# Minibinder variants against a Shewanella DP-EP family protein

Target sequence: MDTYTFDVKVIVDSNSVPVFNYYAPGSDKPLTSEERVVTITGPSIIFYKLIETEFSPAGLKFVGAGFKTPFDGVIENVYVSDNGDTLVLEDLCVDTGTSNFQLLLKTTENNLTLMSPDPQVINKKK

Starting binder, 64 residues: MKVKEVERIGEDRVVEVLYKDRKVNFRIGKEGVKYAYFFLPPGIRISKDELALMASRAIEFVNQ

Predicted complex (target, then binder):
Amino acid sequence: MDTYTFDVKVIVDSNSVPVFNYYAPGSDKPLTSEERVVTITGPSIIFYKLIETEFSPAGLKFVGAGFKTPFDGVIENVYVSDNGDTLVLEDLCVDTGTSNFQLLLKTTENNLTLMSPDPQVINKKK
Amino acid sequence: MKVKEVERIGEDRVVEVLYKDRKVNFRIGKEGVKYAYFFLPPGIRISKDELALMASRAIEFVNQ
């Protein structure tokens, strides 16, 4: 069982638009769009961990995920941790395919749902 | 399991399914489900088997 972990920072830019940046755990170097793609060849668990910054909306928590292709057979389980700081996806890599999904978050500042543009997981044959 | 329509987007219907504190909004068009948005309380897991059950109820709802 392979494990993939991303630190996620959400800030609001000068246009009041939320910006999602992704990092390897403990790194402060933003991953490129190519580096954010998770390519797996076997059963894996993927973690997205919220990292609060002084420029983040207050009280960020995961509330779920959105999927364009919910029946593609790629993602087996989705789970939000007890404290709401981690989104967990289980991918058993039973079938090849691509999942494009959105991280869904709430903040205590308002009742809007924040949505990431898209993380992506690709299942390939070994 | 509770099912209600919550939105229309053109010819597509958005159907909310609530099951054991799992809430999923399905956008359903002529060719089936186009999106699913999972709203999960902390500590609650949704599996693809549970998703399939909830989706079948949403599809049944729009076809009645």

The site offers two stretches of exposed backbone. Along the binder's fourth strand, A36, L38's starting counterpart F38, and L40 form backbone hydrogen bonds with target F67, A65 and V63. Further on, binder G43, I46 and K48 pair likewise with target V80, V78 and E76. Binder side chains cover hydrophobic target residues, including F67, V78, L104 and M115, while the binder's helix rests against the target's P70 and F71 loop.

All structures and outcomes here are computed from models of the interface, and none is measured. Each design is compared with the incumbent, the best design so far, and replacements always refer to the binder.

## 1. R45->Q

Binder loop residue R45 lies against target N77 and Y79. In our computational screen, R45->Q is predicted to leave binding about unchanged. Glutamine keeps both contacts, suggesting that they need no positive charge. The starting design remains the incumbent.

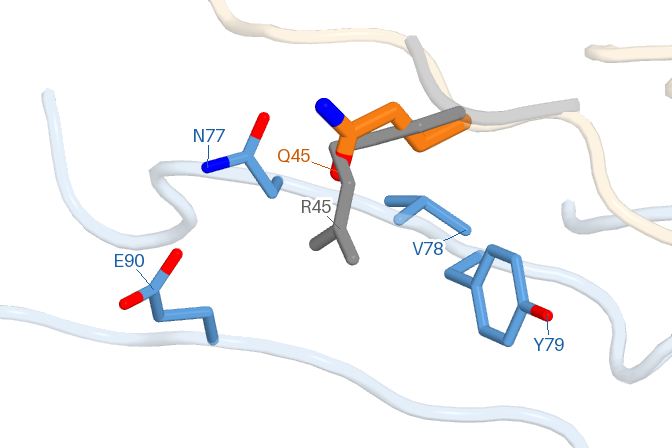
R45->Q, with the old side chain in gray, the new one in orange, and target N77, V78, Y79 and E90 in blue. These views use one predicted model apiece and draw its polar contacts as dashes; a bond that most other predictions lack is treated as absent in the text.

## 2. L40->F

L40, on the fourth strand, pairs with the backbone of target V63 and touches V78. The L40->F variant is predicted to be a worse binder than the incumbent. No reliable bound arrangement emerges, so its contacts are unknown. A rigid ring may be too bulky for the space that leucine fills.

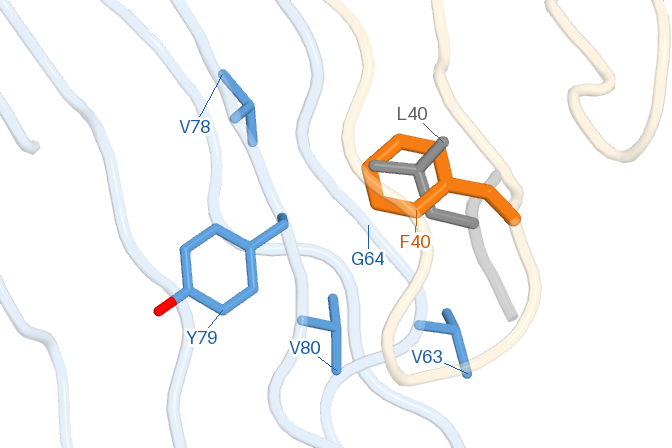
L40->F beside target V63, G64, V78, Y79 and V80.

## 3. F39->V/L51->H

Strand residue F39 touches target L104, and helix residue L51 meets target P70 and F71. Under F39->V/L51->H, interaction with the target is expected to be strongly disfavoured. The complex cannot be modelled with confidence. Shrinking one hydrophobic side chain and making another more polar could each cost packing, and this design cannot separate the two.

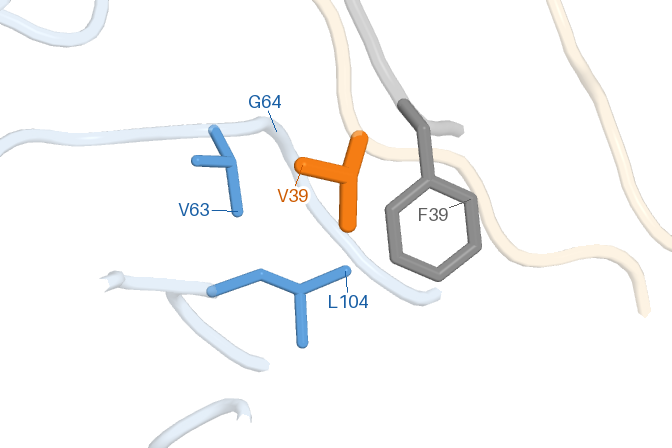
F39->V, with the variant laid onto the earlier pose, near target V63, G64 and L104.

## 4. R45->K

R45 rests on target N77 and Y79, and this replacement preserves its charge. The prediction for R45->K is a probable wash. Lysine keeps Y79 but loses N77, which suggests that the latter contact contributes little.

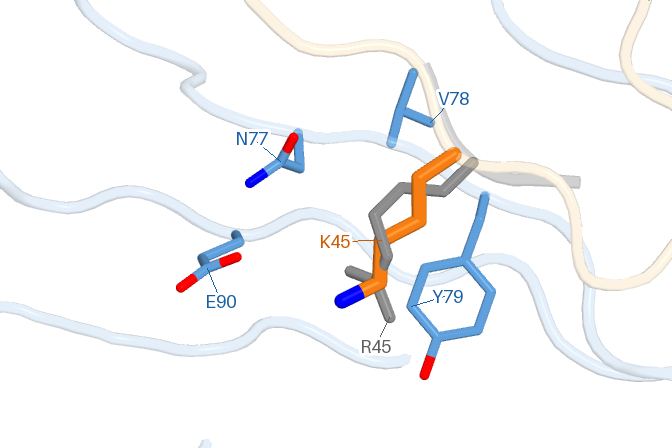
R45->K beside target N77, V78, Y79 and E90.

## 5. I44->Q

Loop residue I44 only grazes target V78, Y79 and V80. No appreciable effect on affinity is expected from I44->Q. Backbone hydrogen bonds appear from Q44 to target V80 and from binder G43 to target S81, and binder L40 also reaches V80. These added contacts do not explain the flat result.

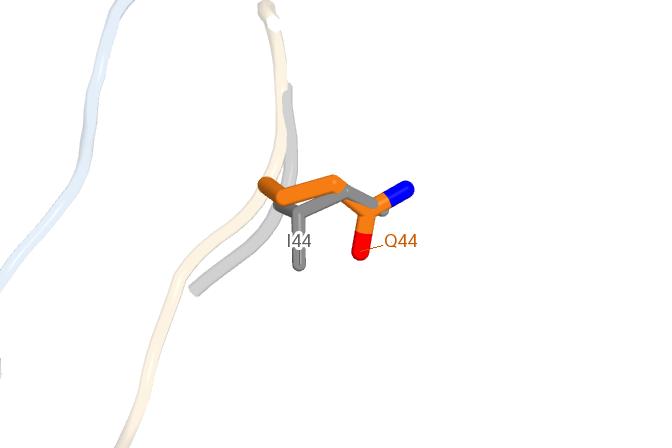
I44->Q, with no target residue close enough to be drawn.

## 6. Y35->V/R45->K

Y35, on the fourth strand, leans on target K68, while R45 contacts target N77 and Y79. Our calculations indicate that Y35->V/R45->K is roughly neutral toward complex formation. V35 hardly reaches the target, while K45 keeps Y79 and forms a salt bridge with target E90. Both changes may be minor, or they may offset each other.

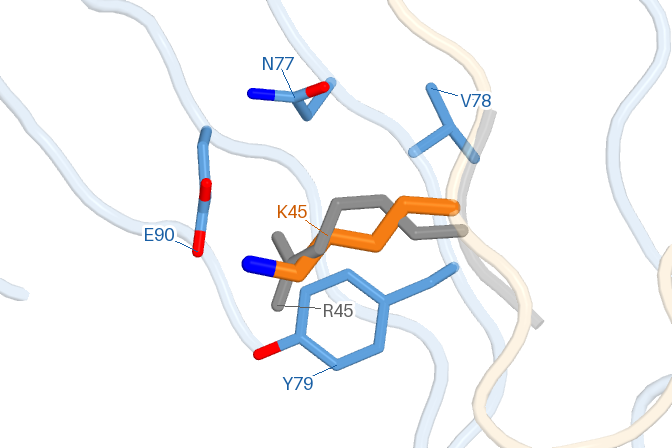
The R45->K replacement of this pair, near target N77, V78, Y79 and E90.

## 7. Y35->M/Y37->W

These tyrosines share a face of the fourth strand, Y35 touching target K68 and Y37 touching target L104 and M115. In our screen, Y35->M/Y37->W is predicted to strengthen binding. Both new side chains settle against M115. Binder F39 gains target V63 and binder K48 gains target G73, while binder L51 leaves P70 and F71.

A flexible thioether and a broad indole plausibly suit this nonpolar patch, though neither can be credited alone. Both carry forward in the new incumbent.

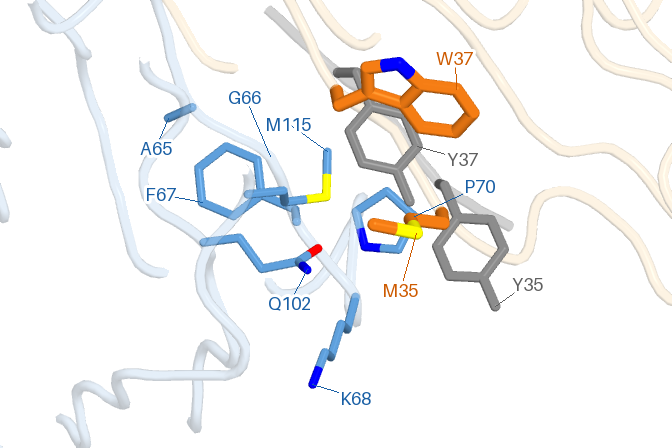
Y35->M/Y37->W near target G66, F67, K68, Q102 and M115.

## 8. F39->L/L51->R

In the incumbent, F39 touches target V63 and L104, and L51 touches target F67. The F39->L/L51->R variant is modelled as a worse binder. The binder shifts: L39 moves to target V78 and Y79, and R51 hydrogen bonds to the backbone of target P70 and I75. Binder F38 loses its backbone bond to A65, and W37 loses M115. Arginine's need for polar partners may pull the strand out of place, although L39 could also contribute.

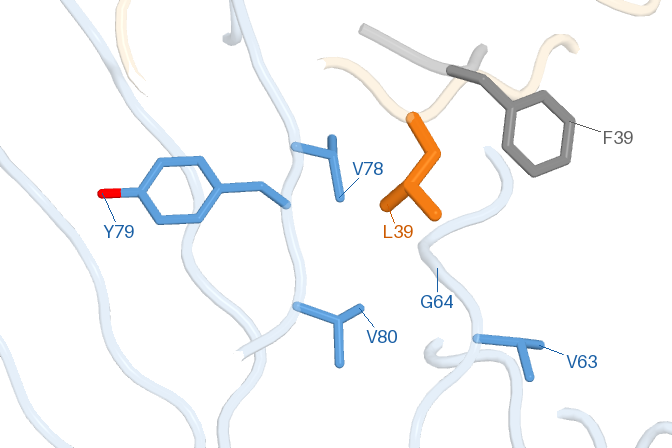
F39->L, with the old binder laid onto the new pose, near target V63, G64, V78, Y79 and V80.

## 9. W37->F

W37 lies against target M115. Under W37->F, interaction with the target is predicted to be disfavoured. The smaller ring meets target G66 and L104 instead, and binder M35 also leaves M115. This single replacement supports a role for tryptophan, perhaps through its larger surface, and W37 stays.

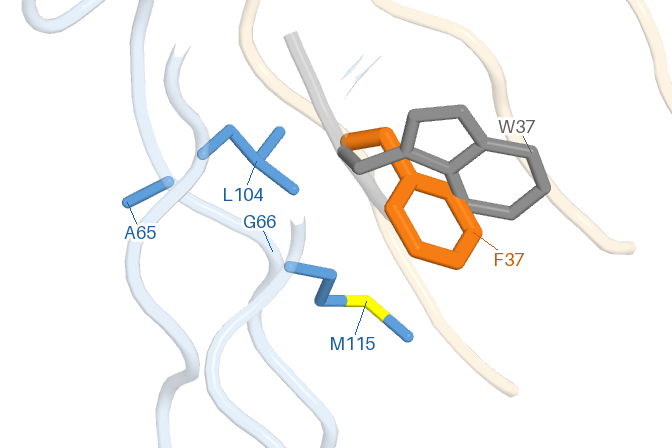
W37->F beside target A65, G66, L104 and M115.

## 10. F39->V

F39 spans target V63 and L104. On its own, F39->V is computed to be a probable wash. Valine retains only V63, so a small hydrophobic side chain appears sufficient. That casts suspicion on L51->H in design 3, although the surrounding sequence differs. The incumbent keeps F39.

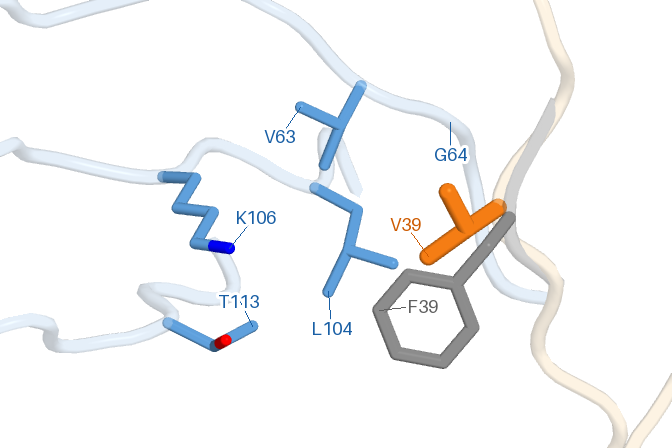
F39->V near target V63, G64, L104, K106 and T113.

## 11. S47->R

S47, in the loop just before the helix, makes only glancing contact with target E76 and N77. The expected effect of S47->R on affinity is negligible. Arginine engages them no more closely and forms no salt bridge, so placing a positive charge near E76 is apparently not enough.

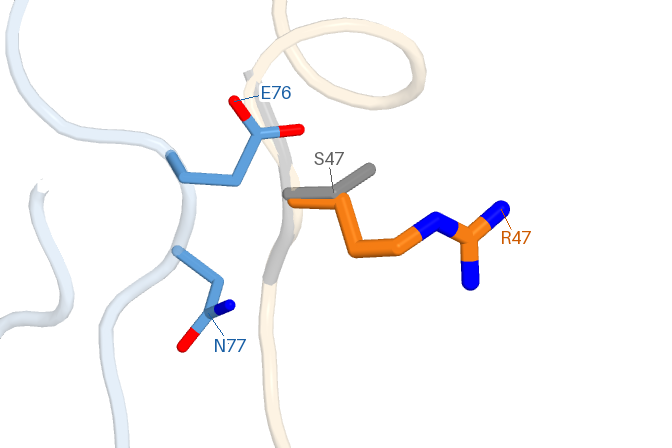
S47->R beside target E76 and N77.

## 12. L40->H

L40 sits against target V78 while its backbone bonds to target V63. Our calculations indicate that L40->H strongly disfavours complex formation. As with phenylalanine, the binder finds no dependable placement. Both rings may fit poorly, and histidine would add the cost of burying polar atoms.

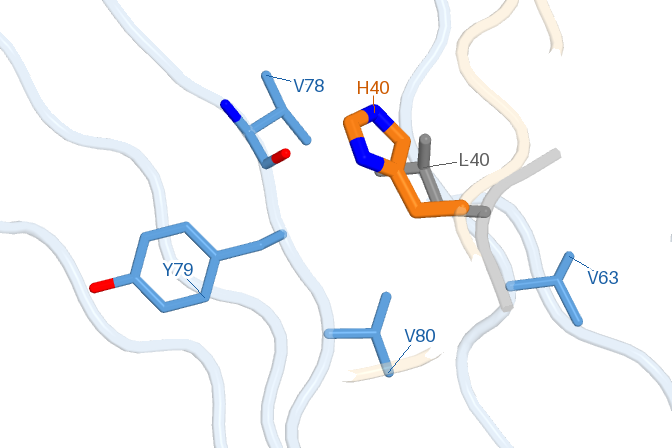
L40->H among target V63, V78, Y79 and V80.

## 13. K34->Q

Strand residue K34 scarcely reaches target K68 and P70. In our screen, K34->Q is predicted to leave binding much as it is. Glutamine stays equally peripheral, which probably explains why removing a positive charge near K68 matters little.

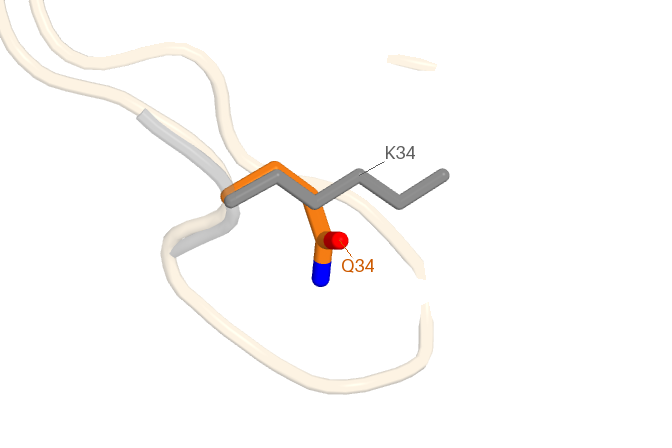
K34->Q, with no target residue near enough to appear.

## 14. F38->L

F38, in the middle of the pairing strand, bonds to the backbone of target A65 and contacts A65, F67 and V78. The F38->L variant is predicted to be a better binder than the incumbent. Leucine preserves the hydrogen bond and the packing against F67 and V78. Binder M35 moves to target G66, F67 and K68, both it and W37 lose M115, and binder F39 loses V63.

A smaller aliphatic side chain may let the strands seat more comfortably, though the contacts alone do not show why. L38 carries forward.

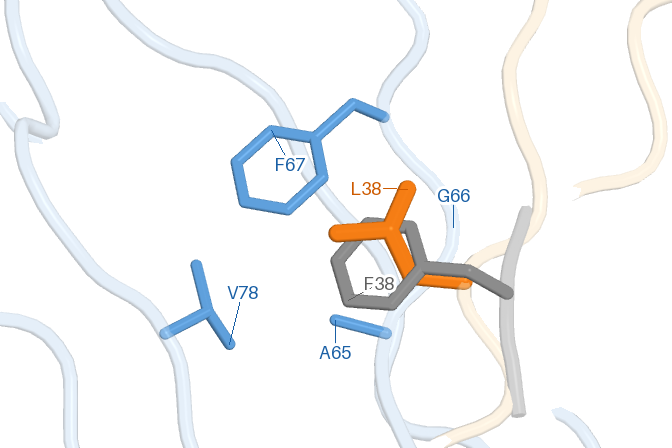
F38->L beside target A65, G66, F67 and V78.

## 15. L38->F/F39->N

L38 contacts target F67 and V78, and F39 contacts target L104. Under L38->F/F39->N, interaction is expected to be strongly disfavoured. F38 regains packing against A65 and N39 touches target V63, while binder M35 loses G66 and F67 and binder A36 loses P70. Undoing the previous gain probably explains part of the drop. Its size suggests a further penalty for a polar amide on a hydrophobic patch.

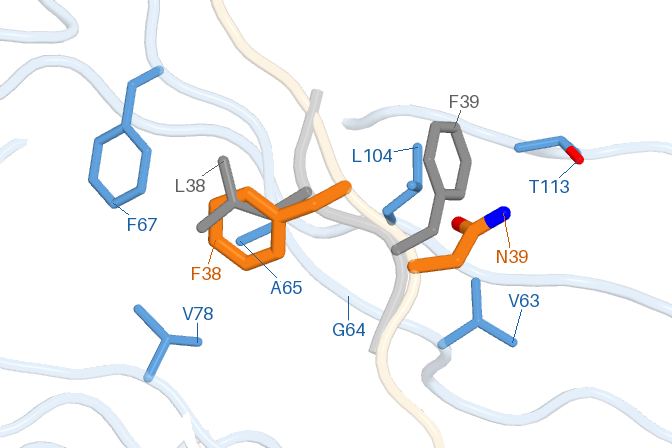
L38->F/F39->N near target V63, A65, F67, V78 and L104.

## 16. P42->R/R45->K

In the binder's loop, P42 touches target D82, and R45 now has a salt bridge to target E90 alongside its N77 and Y79 contacts. The prediction for P42->R/R45->K is a probable wash. R42 extends across target D82, N83 and G84, and K45 preserves the existing interactions. The extra contacts may be too exposed to solvent to help.

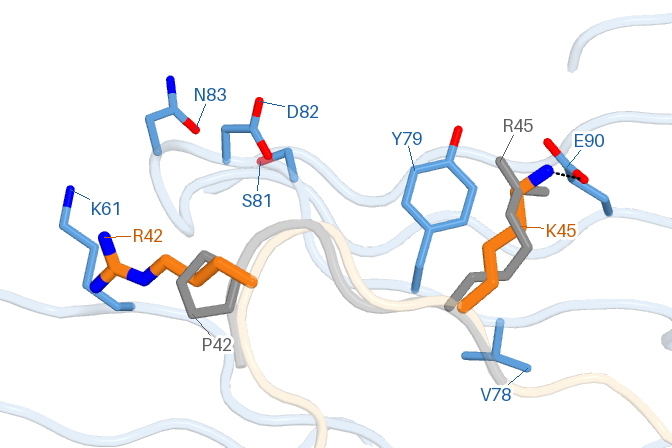
P42->R/R45->K near target Y79, S81, D82, N83 and E90.

## 17. M35->S/L40->I

M35 covers target G66, F67 and K68, while L40 meets target V63 and V78. No net effect on affinity is expected from M35->S/L40->I. Serine gives up most of methionine's contact, whereas isoleucine keeps leucine's interactions and adds target G64 and V80. A gain may balance a loss, but neither is isolated. The incumbent stands.

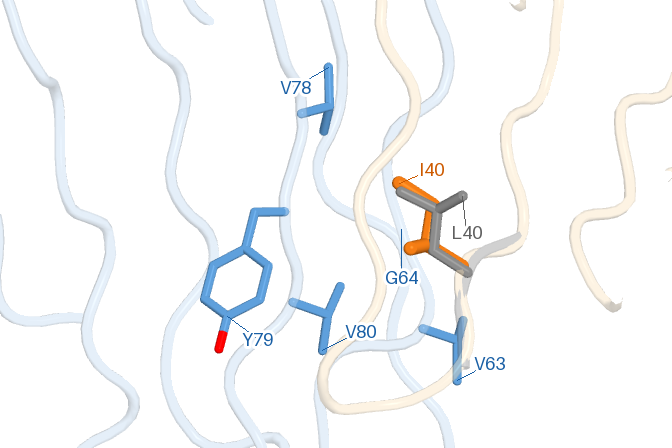
L40->I among target V63, G64, V78, Y79 and V80.

## 18. A55->G

Helix residue A55 touches target F71. Our calculations indicate that A55->G favours complex formation. Glycine has little contact with F71, but F26, on the binder's third strand, now meets that ring. Glycine usually costs helix stability, yet removing the methyl group may make room here for aromatic packing. G55 joins the incumbent.

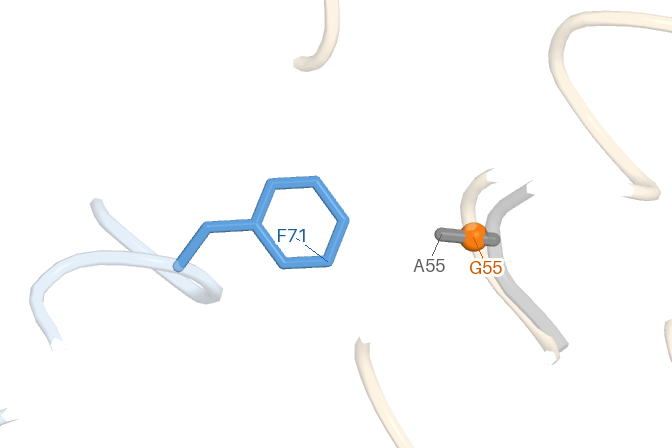
A55->G beside target F71.

## 19. A52->L

A52, about one helical turn from G55, only brushes target F71. In our screen, A52->L is predicted to leave binding essentially unchanged. Leucine does reach the ring, but F71 may already be adequately covered. The replacement is not kept.

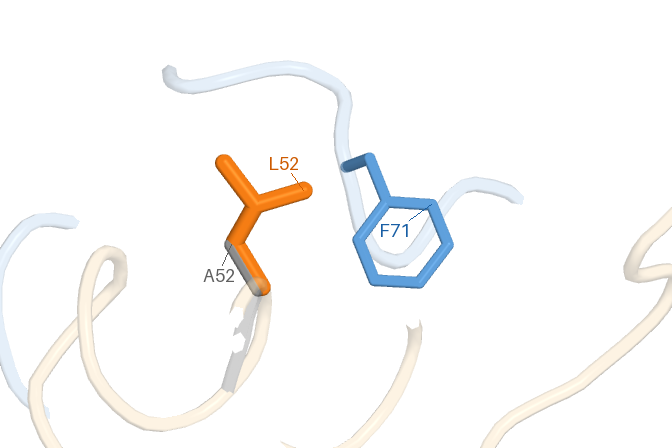
A52->L beside target F71.

## What the target wants from a binder

Design 18 is the best overall. It carries Y35->M/Y37->W/F38->L/A55->G, has a confidently modelled interface, and is predicted to bind far better than the start.

Final sequence: MKVKEVERIGEDRVVEVLYKDRKVNFRIGKEGVKMAWLFLPPGIRISKDELALMGSRAIEFVNQ

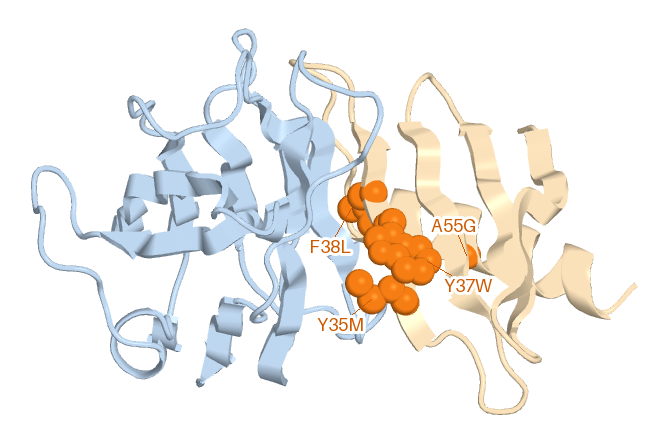
The final complex, with the target in pale blue, the binder in pale orange, and side chains that differ from the start as orange spheres.

The predictions favour a binder that pairs with both stretches of target backbone, using positions 36, 38 and 40 against target F67, A65 and V63, and positions 43, 46 and 48 against target V80, V78 and E76. Binder K48 adds salt bridges to target E76 and D95, though no replacement tests them.

Facing target V78, aliphatic side chains are preferred: leucine at binder position 38, and leucine or possibly isoleucine at 40. On the strand's other face, near target L104, position 37 prefers tryptophan to phenylalanine, and 39 accepts phenylalanine or valine. Methionine at 35 is compatible but not shown to be essential. Target F71 appears to want room, which glycine at 55 provides, with binder F26 and V33 lying against the ring.

The predictions argue against rings at 40 and, less directly because the evidence comes from paired replacements, against asparagine at 39 and histidine or arginine at 51. The replacements tried at 34, 42, 44, 45, 47 and 52 are tolerated but bring no predicted gain, even where they add contacts.